A tyrosine on a helix near the C-terminus marks this binding site, alongside an adjoining loop and a nearby strand. The target is a Clostridia protein containing a Phage-Barnase-EndoU-ColicinE5/D-RelE like nuclease 3 domain, and the binder is a 120-residue nanobody. All structures and outcomes came from prediction, and none from an assay.

Target sequence, possibly a single domain: MESRFCTYKRVGYLRRKIASELGIGFTGVIYASPGVLKHIIKRHGKQLDKKTRDGILDRMKKILEEPDYIGIYKNEQGQTAVEFIKTMYTNLLLGVEVDEENEYIYVTTMYPITDKKIANRIYSGKLIEMKSIK

Starting nanobody: QVQLVESGGGLVQAGGSLRLSCAASGSTILFNAMGWYRQAPGKQREVVATSFLRGITIYADSVKGRFTISRDNDKNTVDLQMNNLKPEDTADYYCRAFYRRLNKPGYDYWGQGTQVTVSS

The two are predicted to dock like this:
Amino acid sequence: MESRFCTYKRVGYLRRKIASELGIGFTGVIYASPGVLKHIIKRHGKQLDKKTRDGILDRMKKILEEPDYIGIYKNEQGQTAVEFIKTMYTNLLLGVEVDEENEYIYVTTMYPITDKKIANRIYSGKLIEMKSIK
Amino acid sequence: QVQLVESGGGLVQAGGSLRLSCAASGSTILFNAMGWYRQAPGKQREVVATSFLRGITIYADSVKGRFTISRDNDKNTVDLQMNNLKPEDTADYYCRAFYRRLNKPGYDYWGQGTQVTVSS
Repeated sequence: MESRFCTYKRVGYLRRKIASELGIGFTGVIYASPGVLKHIIKRHGKQLDKKTRDGILDRMKKILEEPDYIGIYKNEQGQTAVEFIKTMYTNLLLGVEVDEENEYIYVTTMYPITDKKIANRIYSGKLIEMKSIK
Repeated sequence: QVQLVESGGGLVQAGGSLRLSCAASGSTILFNAMGWYRQAPGKQREVVATSFLRGITIYADSVKGRFTISRDNDKNTVDLQMNNLKPEDTADYYCRAFYRRLNKPGYDYWGQGTQVTVSS
């Protein structure tokens, strides 16, 4: 059984500017569990380059510090989900869930996304661009 | 009211170059996407190039490497540099601007078009 200290990592912070843009009523630390790291590697590892796989927590931190796109939706369980996208030569989507009852924010997935899929989500209103920081 | 005004079309010989320009007036809207579409006689309108905020640019396969889209958000303009033009690039070229906020209606704006004719 892993200790709580060894299980959860702080990977980012949901800042007030972003929370307000998304209609989320609180700010807070974003956590990643070892379980989500294993899930990402198992489901998407072959789609991720070696540098990303070897530094997955650092990559999450970079995406959350300066996202290029953000979006929000309700998942099938009715929970609030937020997407952060960082564009580079390989675009990455980082998914989090926001537990408003417990004020807890945690990573659920990370995977590559194409320019065309980002564009389609902009046109459908599921993503918006971050203009400047904050 | 938003108006898109295109310029730069004309007649050019194959292998030549043209630069199209489009300016959005009547609003300070920062559009999510600005780009160029074209329609040749008897064909459906097709996307040529689109510039999104935050660095995404999408080109039609037929123009990659020959056309370059650029955008100036301060002037609310989008330009299309067209190099190594071919007769099959002959079309009416239309500027498009798109605006949408999260979970709100989307708004499309279209220019009147500018004709590009490429002769052999």

Residues are numbered sequentially along each chain, not by an antibody scheme. Each variant was built on the running best, initially the starting nanobody, and compared with it.

## Variant 1: Ile58→Phe + Arg100→Leu

Binder Ile58, in CDR2, rested against target Asp115 and Lys116. Arg100, in CDR3, hydrogen-bonded to the backbone of target Tyr123 and touched Ser124 and Gly125. The modelled interface deteriorated sharply, and no reliable binding mode emerged. Leucine cannot form a side-chain hydrogen bond and phenylalanine adds bulk, so either edit could have been responsible.

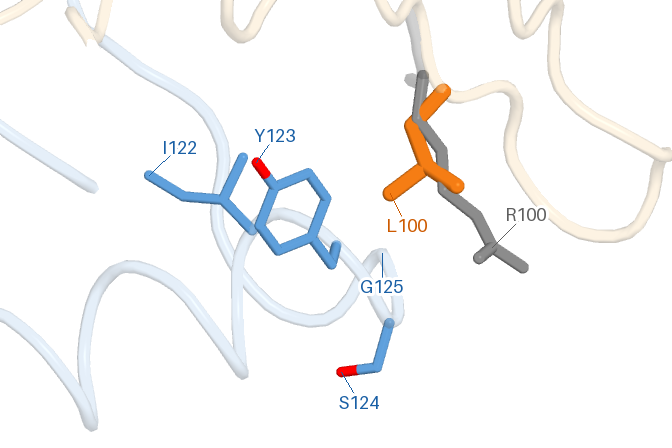
Arg100→Leu overlaid on the earlier pose near target Tyr123, Ser124 and Gly125, with the old side chain gray, the new one orange and target residues blue. Only one of the repeated predictions is pictured each time, with dashes for its possible hydrogen bonds; the text follows the consensus of the predictions, so the two can differ.

## Variant 2: Phe52→Glu + Ile58→Phe

In CDR2, Phe52 lay against Ala119, Ile122 and Tyr123 of the target helix, while Ile58 met target Asp115 and Lys116. The pair was computed to be highly unfavorable, leaving the nanobody's placement uncertain. A carboxylate probably suits this nonpolar patch poorly, although Phe58 may also have contributed.

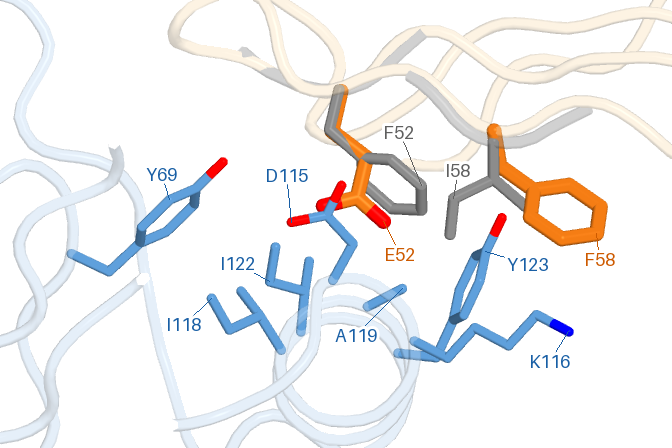
Phe52→Glu + Ile58→Phe overlaid on the earlier pose beside target Asp115, Lys116, Ala119, Ile122 and Tyr123.

## Variant 3: Asn103→Asp

Asn103, in CDR3, shared a backbone-to-backbone hydrogen bond with target Gly125. This single edit was predicted to be severely damaging, with no dependable pose. Aspartate retains the same backbone groups, so the contact alone does not explain the loss.

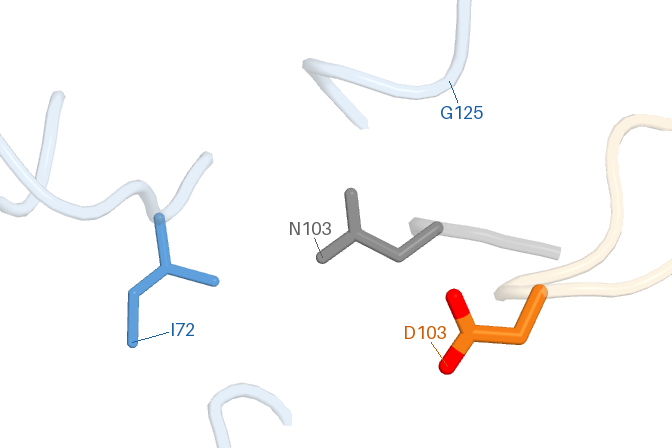
Asn103→Asp overlaid on the earlier pose near target Ile72 and Gly125.

## Variant 4: Arg96→Phe + Leu102→Gly

Within CDR3, Arg96 only grazed target Tyr123, whereas Leu102 lay along target Lys126, Leu127 and Ile128. The variant underperformed badly in silico and could not be placed with confidence. Glycine removes the side chain and may loosen CDR3, but its effect was not separated from that of Phe96.

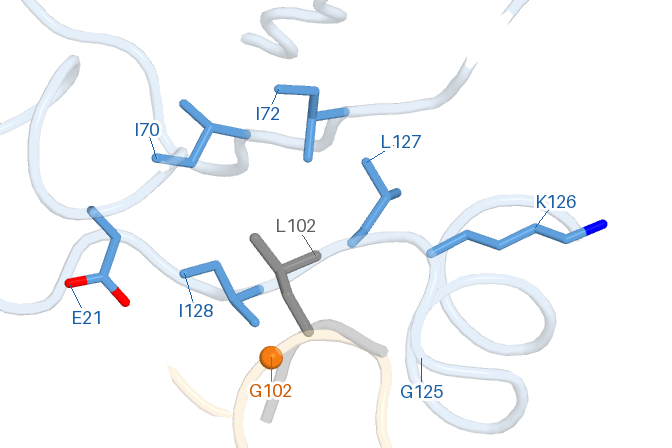
Leu102→Gly overlaid on the earlier pose beside target Lys126, Leu127 and Ile128.

## Variant 5: Leu102→Lys + Asn103→Thr

Binder Leu102 covered target Lys126 to Ile128, and Asn103 made the backbone bond to target Gly125. The modelled interface deteriorated greatly, and the docking became ambiguous. A charge on a partly nonpolar surface, or a β-branched residue in the loop, could account for this.

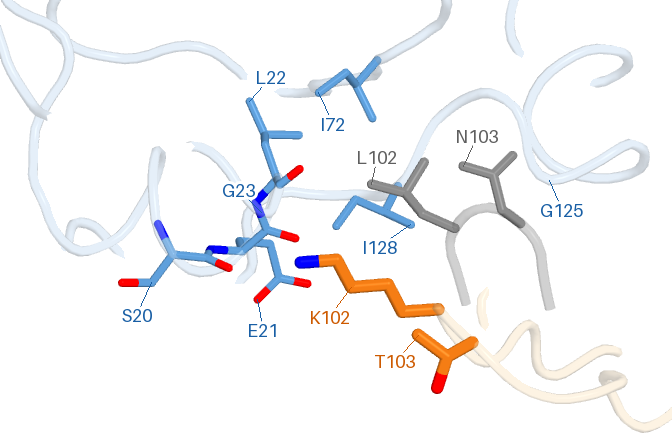
Leu102→Lys + Asn103→Thr overlaid on the earlier pose near target Glu21, Gly125 and Ile128.

## Variant 6: Asn103→Ser

Serine replaced the CDR3 asparagine whose backbone bonded to target Gly125. The edit was computed to be strongly unfavorable and gave no trustworthy pose. Because neutral serine fared as poorly as aspartate, charge cannot be the whole explanation. The asparagine side chain may help shape CDR3.

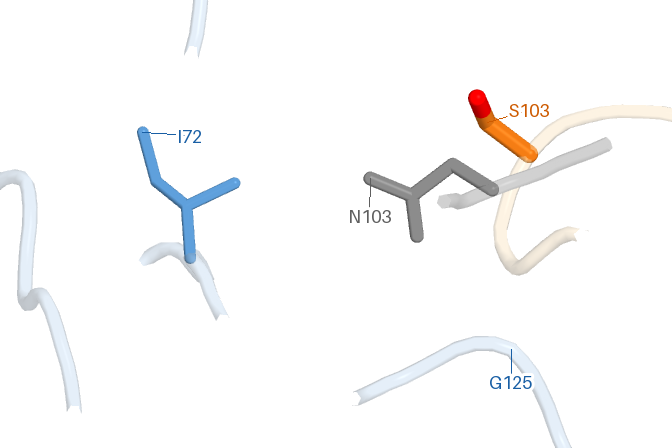
Asn103→Ser overlaid on the earlier pose near target Ile72 and Gly125.

## Variant 7: Ala33→Phe + Leu102→Gln

Ala33, in CDR1, sat against target Tyr123, and Leu102 against target Lys126 to Ile128. Together the edits were predicted to be very damaging, and the complex had no well-defined arrangement. Phenylalanine may have crowded the tyrosine, or glutamine may have been too polar for the loop surface.

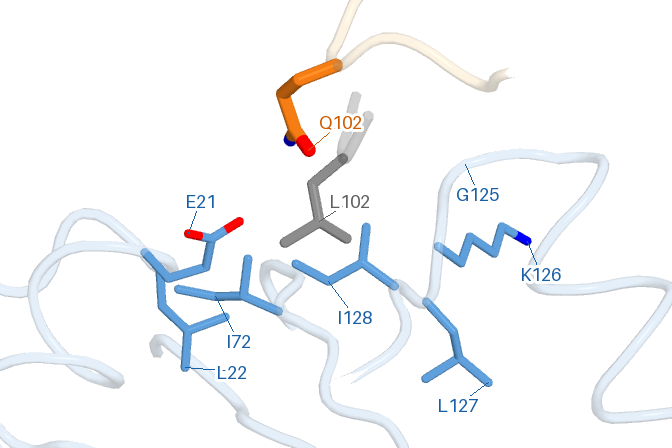
Leu102→Gln overlaid on the earlier pose beside target Lys126, Leu127 and Ile128.

## Variant 8: Arg101→Lys

Arg101, in CDR3, made only glancing contact with target Ile128. The variant outperformed the starting nanobody in silico and became the running best. Lys101 kept the positive charge and was equally peripheral, so the contacts do not explain the gain.

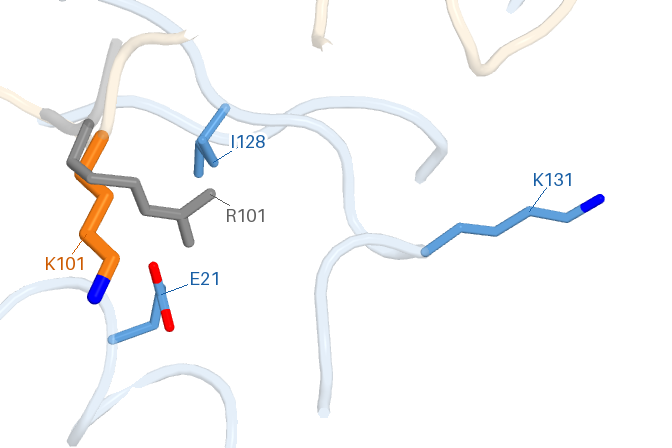
Arg101→Lys near target Glu21, Ile128 and Lys131.

## Variant 9: Phe52→Thr

Binder Phe52 covered target Ala119, Ile122 and Tyr123. With threonine there, the modelled interface deteriorated drastically and no convincing pose remained. This edit isolated the position and, consistent with the glutamate variant, suggested that the helix needs a large nonpolar partner.

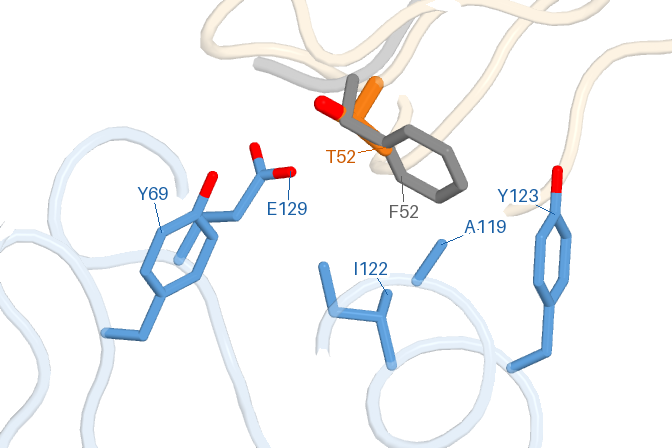
Phe52→Thr near target Ala119, Ile122 and Tyr123.

## Variant 10: Arg54→Thr + Lys101→Arg

Arg54, in CDR2, formed a salt bridge with target Asp68 and backbone hydrogen bonds with Tyr69 and Thr87. It also touched target Glu129 and lay close to the like-charged Lys131. Binder Lys101 brushed target Ile128. The combination was predicted to be advantageous and was carried forward.

Thr54 hydrogen-bonded to target Tyr69 and touched Glu129, while the restored Arg101 met target Ile128 and hydrogen-bonded to Ser132. Binder Leu53 gained target Lys131 and Ser132, although Ile56 lost target Tyr69 and Arg96 lost Tyr123. The design now differed from the start only by Arg54→Thr, which pointed to that edit as the source of the gain. Relief of repulsion from target Lys131 may have outweighed the lost salt bridge.

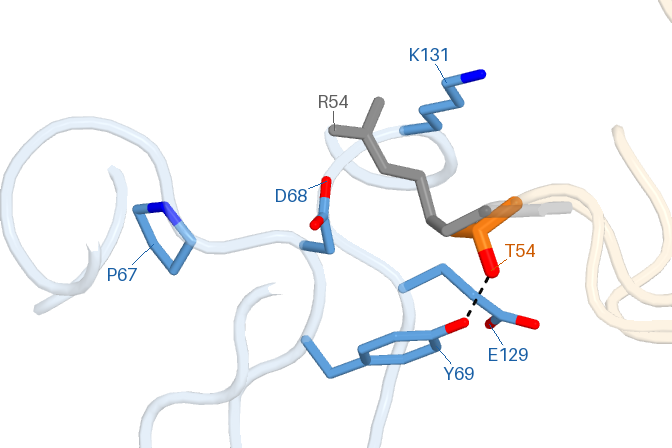
Arg54→Thr beside target Asp68, Tyr69, Glu129 and Lys131.

## Variant 11: Phe98→Tyr + Leu102→Val

In CDR3, Phe98 contacted target Tyr123, and Leu102 contacted target Lys126 to Ile128. The variant underperformed the running best in silico by a wide margin. The pose shifted, moving Tyr98 to target Ile128 and Val102 to target Ala119 and Ile122. Binder Ala33 and Phe52 lost target Tyr123, and Asn32 lost Ile122. Either the added hydroxyl or the shorter branch may have upset the fit around the helix.

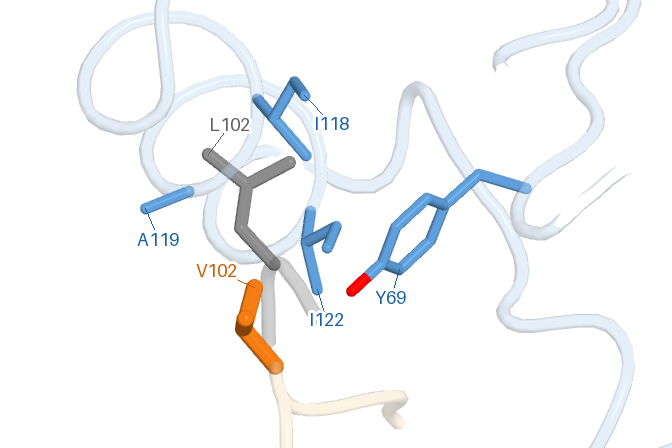
Leu102→Val near target Ile118, Ala119 and Ile122, with the old binder overlaid on the new pose.

## Variant 12: Thr54→Tyr

Binder Thr54 hydrogen-bonded to target Tyr69 and touched Glu129. Tyrosine was predicted to be tolerated, with essentially no change, and the running best kept threonine. Tyr54 reached target Asp68, Tyr69, Thr87, Glu129 and Lys131, with hydrogen bonds involving the latter's backbone and Thr87. Binder Leu30 gained target Lys131, and Leu53 and Ile56 regained Tyr69, but Leu53 lost Lys131 and Ser132. These exchanges may have cancelled out, and the absence of positive charge at position 54 perhaps mattered more than size.

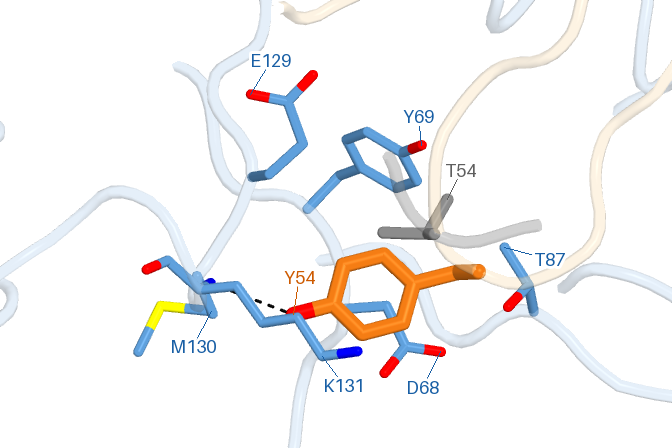
Thr54→Tyr among target Asp68, Tyr69, Thr87, Glu129 and Lys131.

## Variant 13: Leu53→Tyr + Asn103→Ser

Leu53, in CDR2, lay against target Glu129, Lys131 and Ser132, and Asn103 bonded to the backbone of target Gly125. The modelled interface deteriorated severely, without a credible pose. Ser103 had already had a similar effect alone, so little could be inferred about Tyr53.

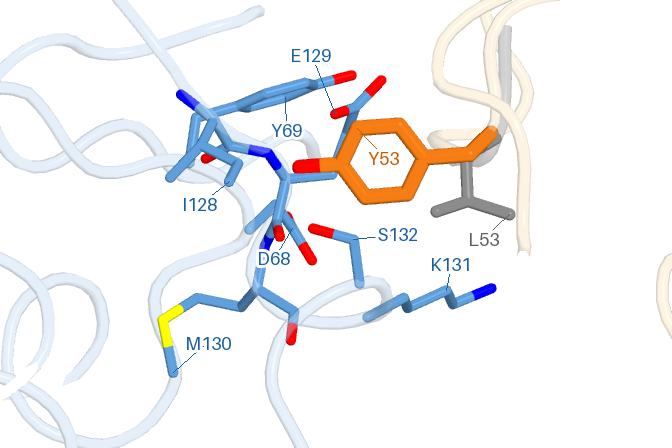
Leu53→Tyr overlaid on the earlier pose near target Glu129, Lys131 and Ser132.

## Variant 14: Asn32→Leu + Ile58→Thr

Asn32, in CDR1, hydrogen-bonded to target Glu129 and touched Ile122, while binder Ile58 met target Lys116. The edits were computed to be markedly unfavorable, and the binding mode was unresolved. Leucine cannot donate a side-chain hydrogen bond to glutamate and threonine offers less nonpolar surface, so both were plausible causes.

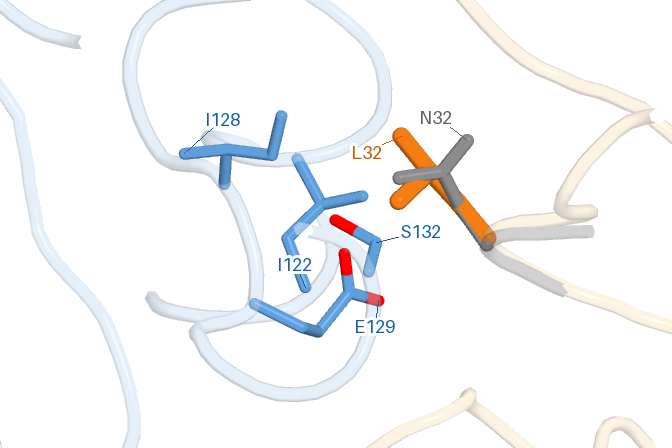
Asn32→Leu overlaid on the earlier pose near target Ile122 and Glu129.

## Variant 15: Ile29→Leu + Ile56→Met

Ile29, in CDR1, had no persistent target contact, and Ile56, in CDR2, rested on target Asp115 and Ile118. The modelled interface improved, and both edits were kept. Leu29 likewise made no lasting contact, while Met56 additionally reached target Ala119. Binder Leu53 gained a backbone hydrogen bond to target Glu129, and Ile58 and Arg96 recovered target Asp115 and Tyr123, respectively. The longer, flexible methionine may fit the helix better, but an indirect effect of Leu29 was not excluded.

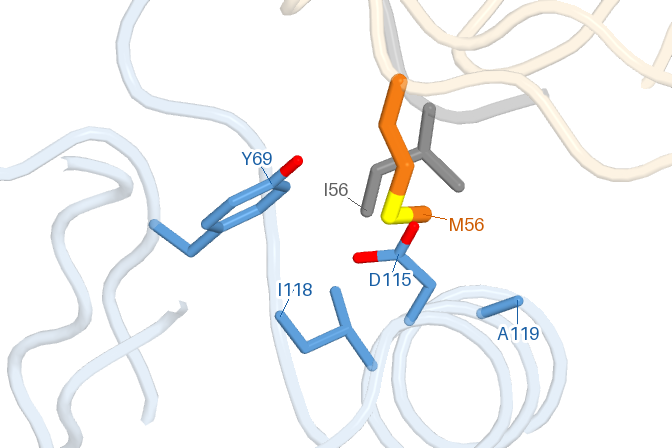
Ile56→Met beside target Asp115, Ile118 and Ala119.

## Final design

Variant 15 was the overall best, carrying Ile29→Leu + Arg54→Thr + Ile56→Met. It far outperformed the starting nanobody in silico, and its interface was predicted with confidence.

Final sequence: QVQLVESGGGLVQAGGSLRLSCAASGSTLLFNAMGWYRQAPGKQREVVATSFLTGMTIYADSVKGRFTISRDNDKNTVDLQMNNLKPEDTADYYCRAFYRRLNKPGYDYWGQGTQVTVSS

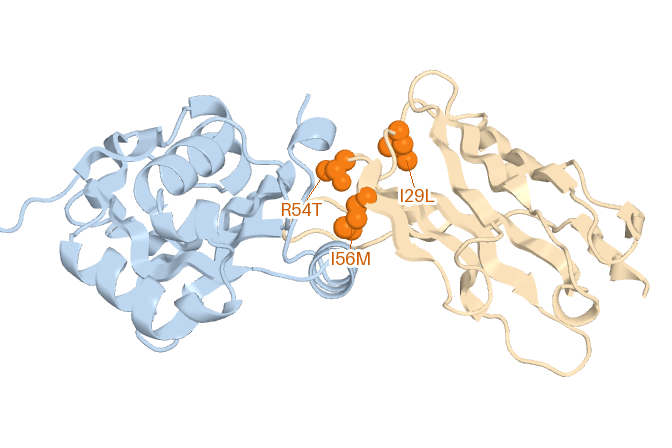
The final complex, with the target pale blue, the binder pale orange and side chains that differ from the start shown as orange spheres.

The predictions favored nonpolar coverage of the target helix. Binder Phe52 supplied a large ring against Ala119, Ile122 and Tyr123, with small Ala33 and aromatic Phe98 also meeting the tyrosine. Aliphatic Met56 and Ile58 covered the helix's earlier part. Along the target loop, the favored binder kept Leu102 against Lys126 to Ile128, Leu53 near Glu129, and hydrogen bonds from Arg100 to the Tyr123 backbone and from Asn32 to Glu129. Apart from Phe52, these preferences rested on contacts and combined edits.

Single edits supported keeping Asn103 and using a neutral residue, threonine or tyrosine, at binder position 54. The predictions argued against arginine there, beside target Lys131, against a small polar replacement for Phe52, and against aspartate or serine at binder position 103.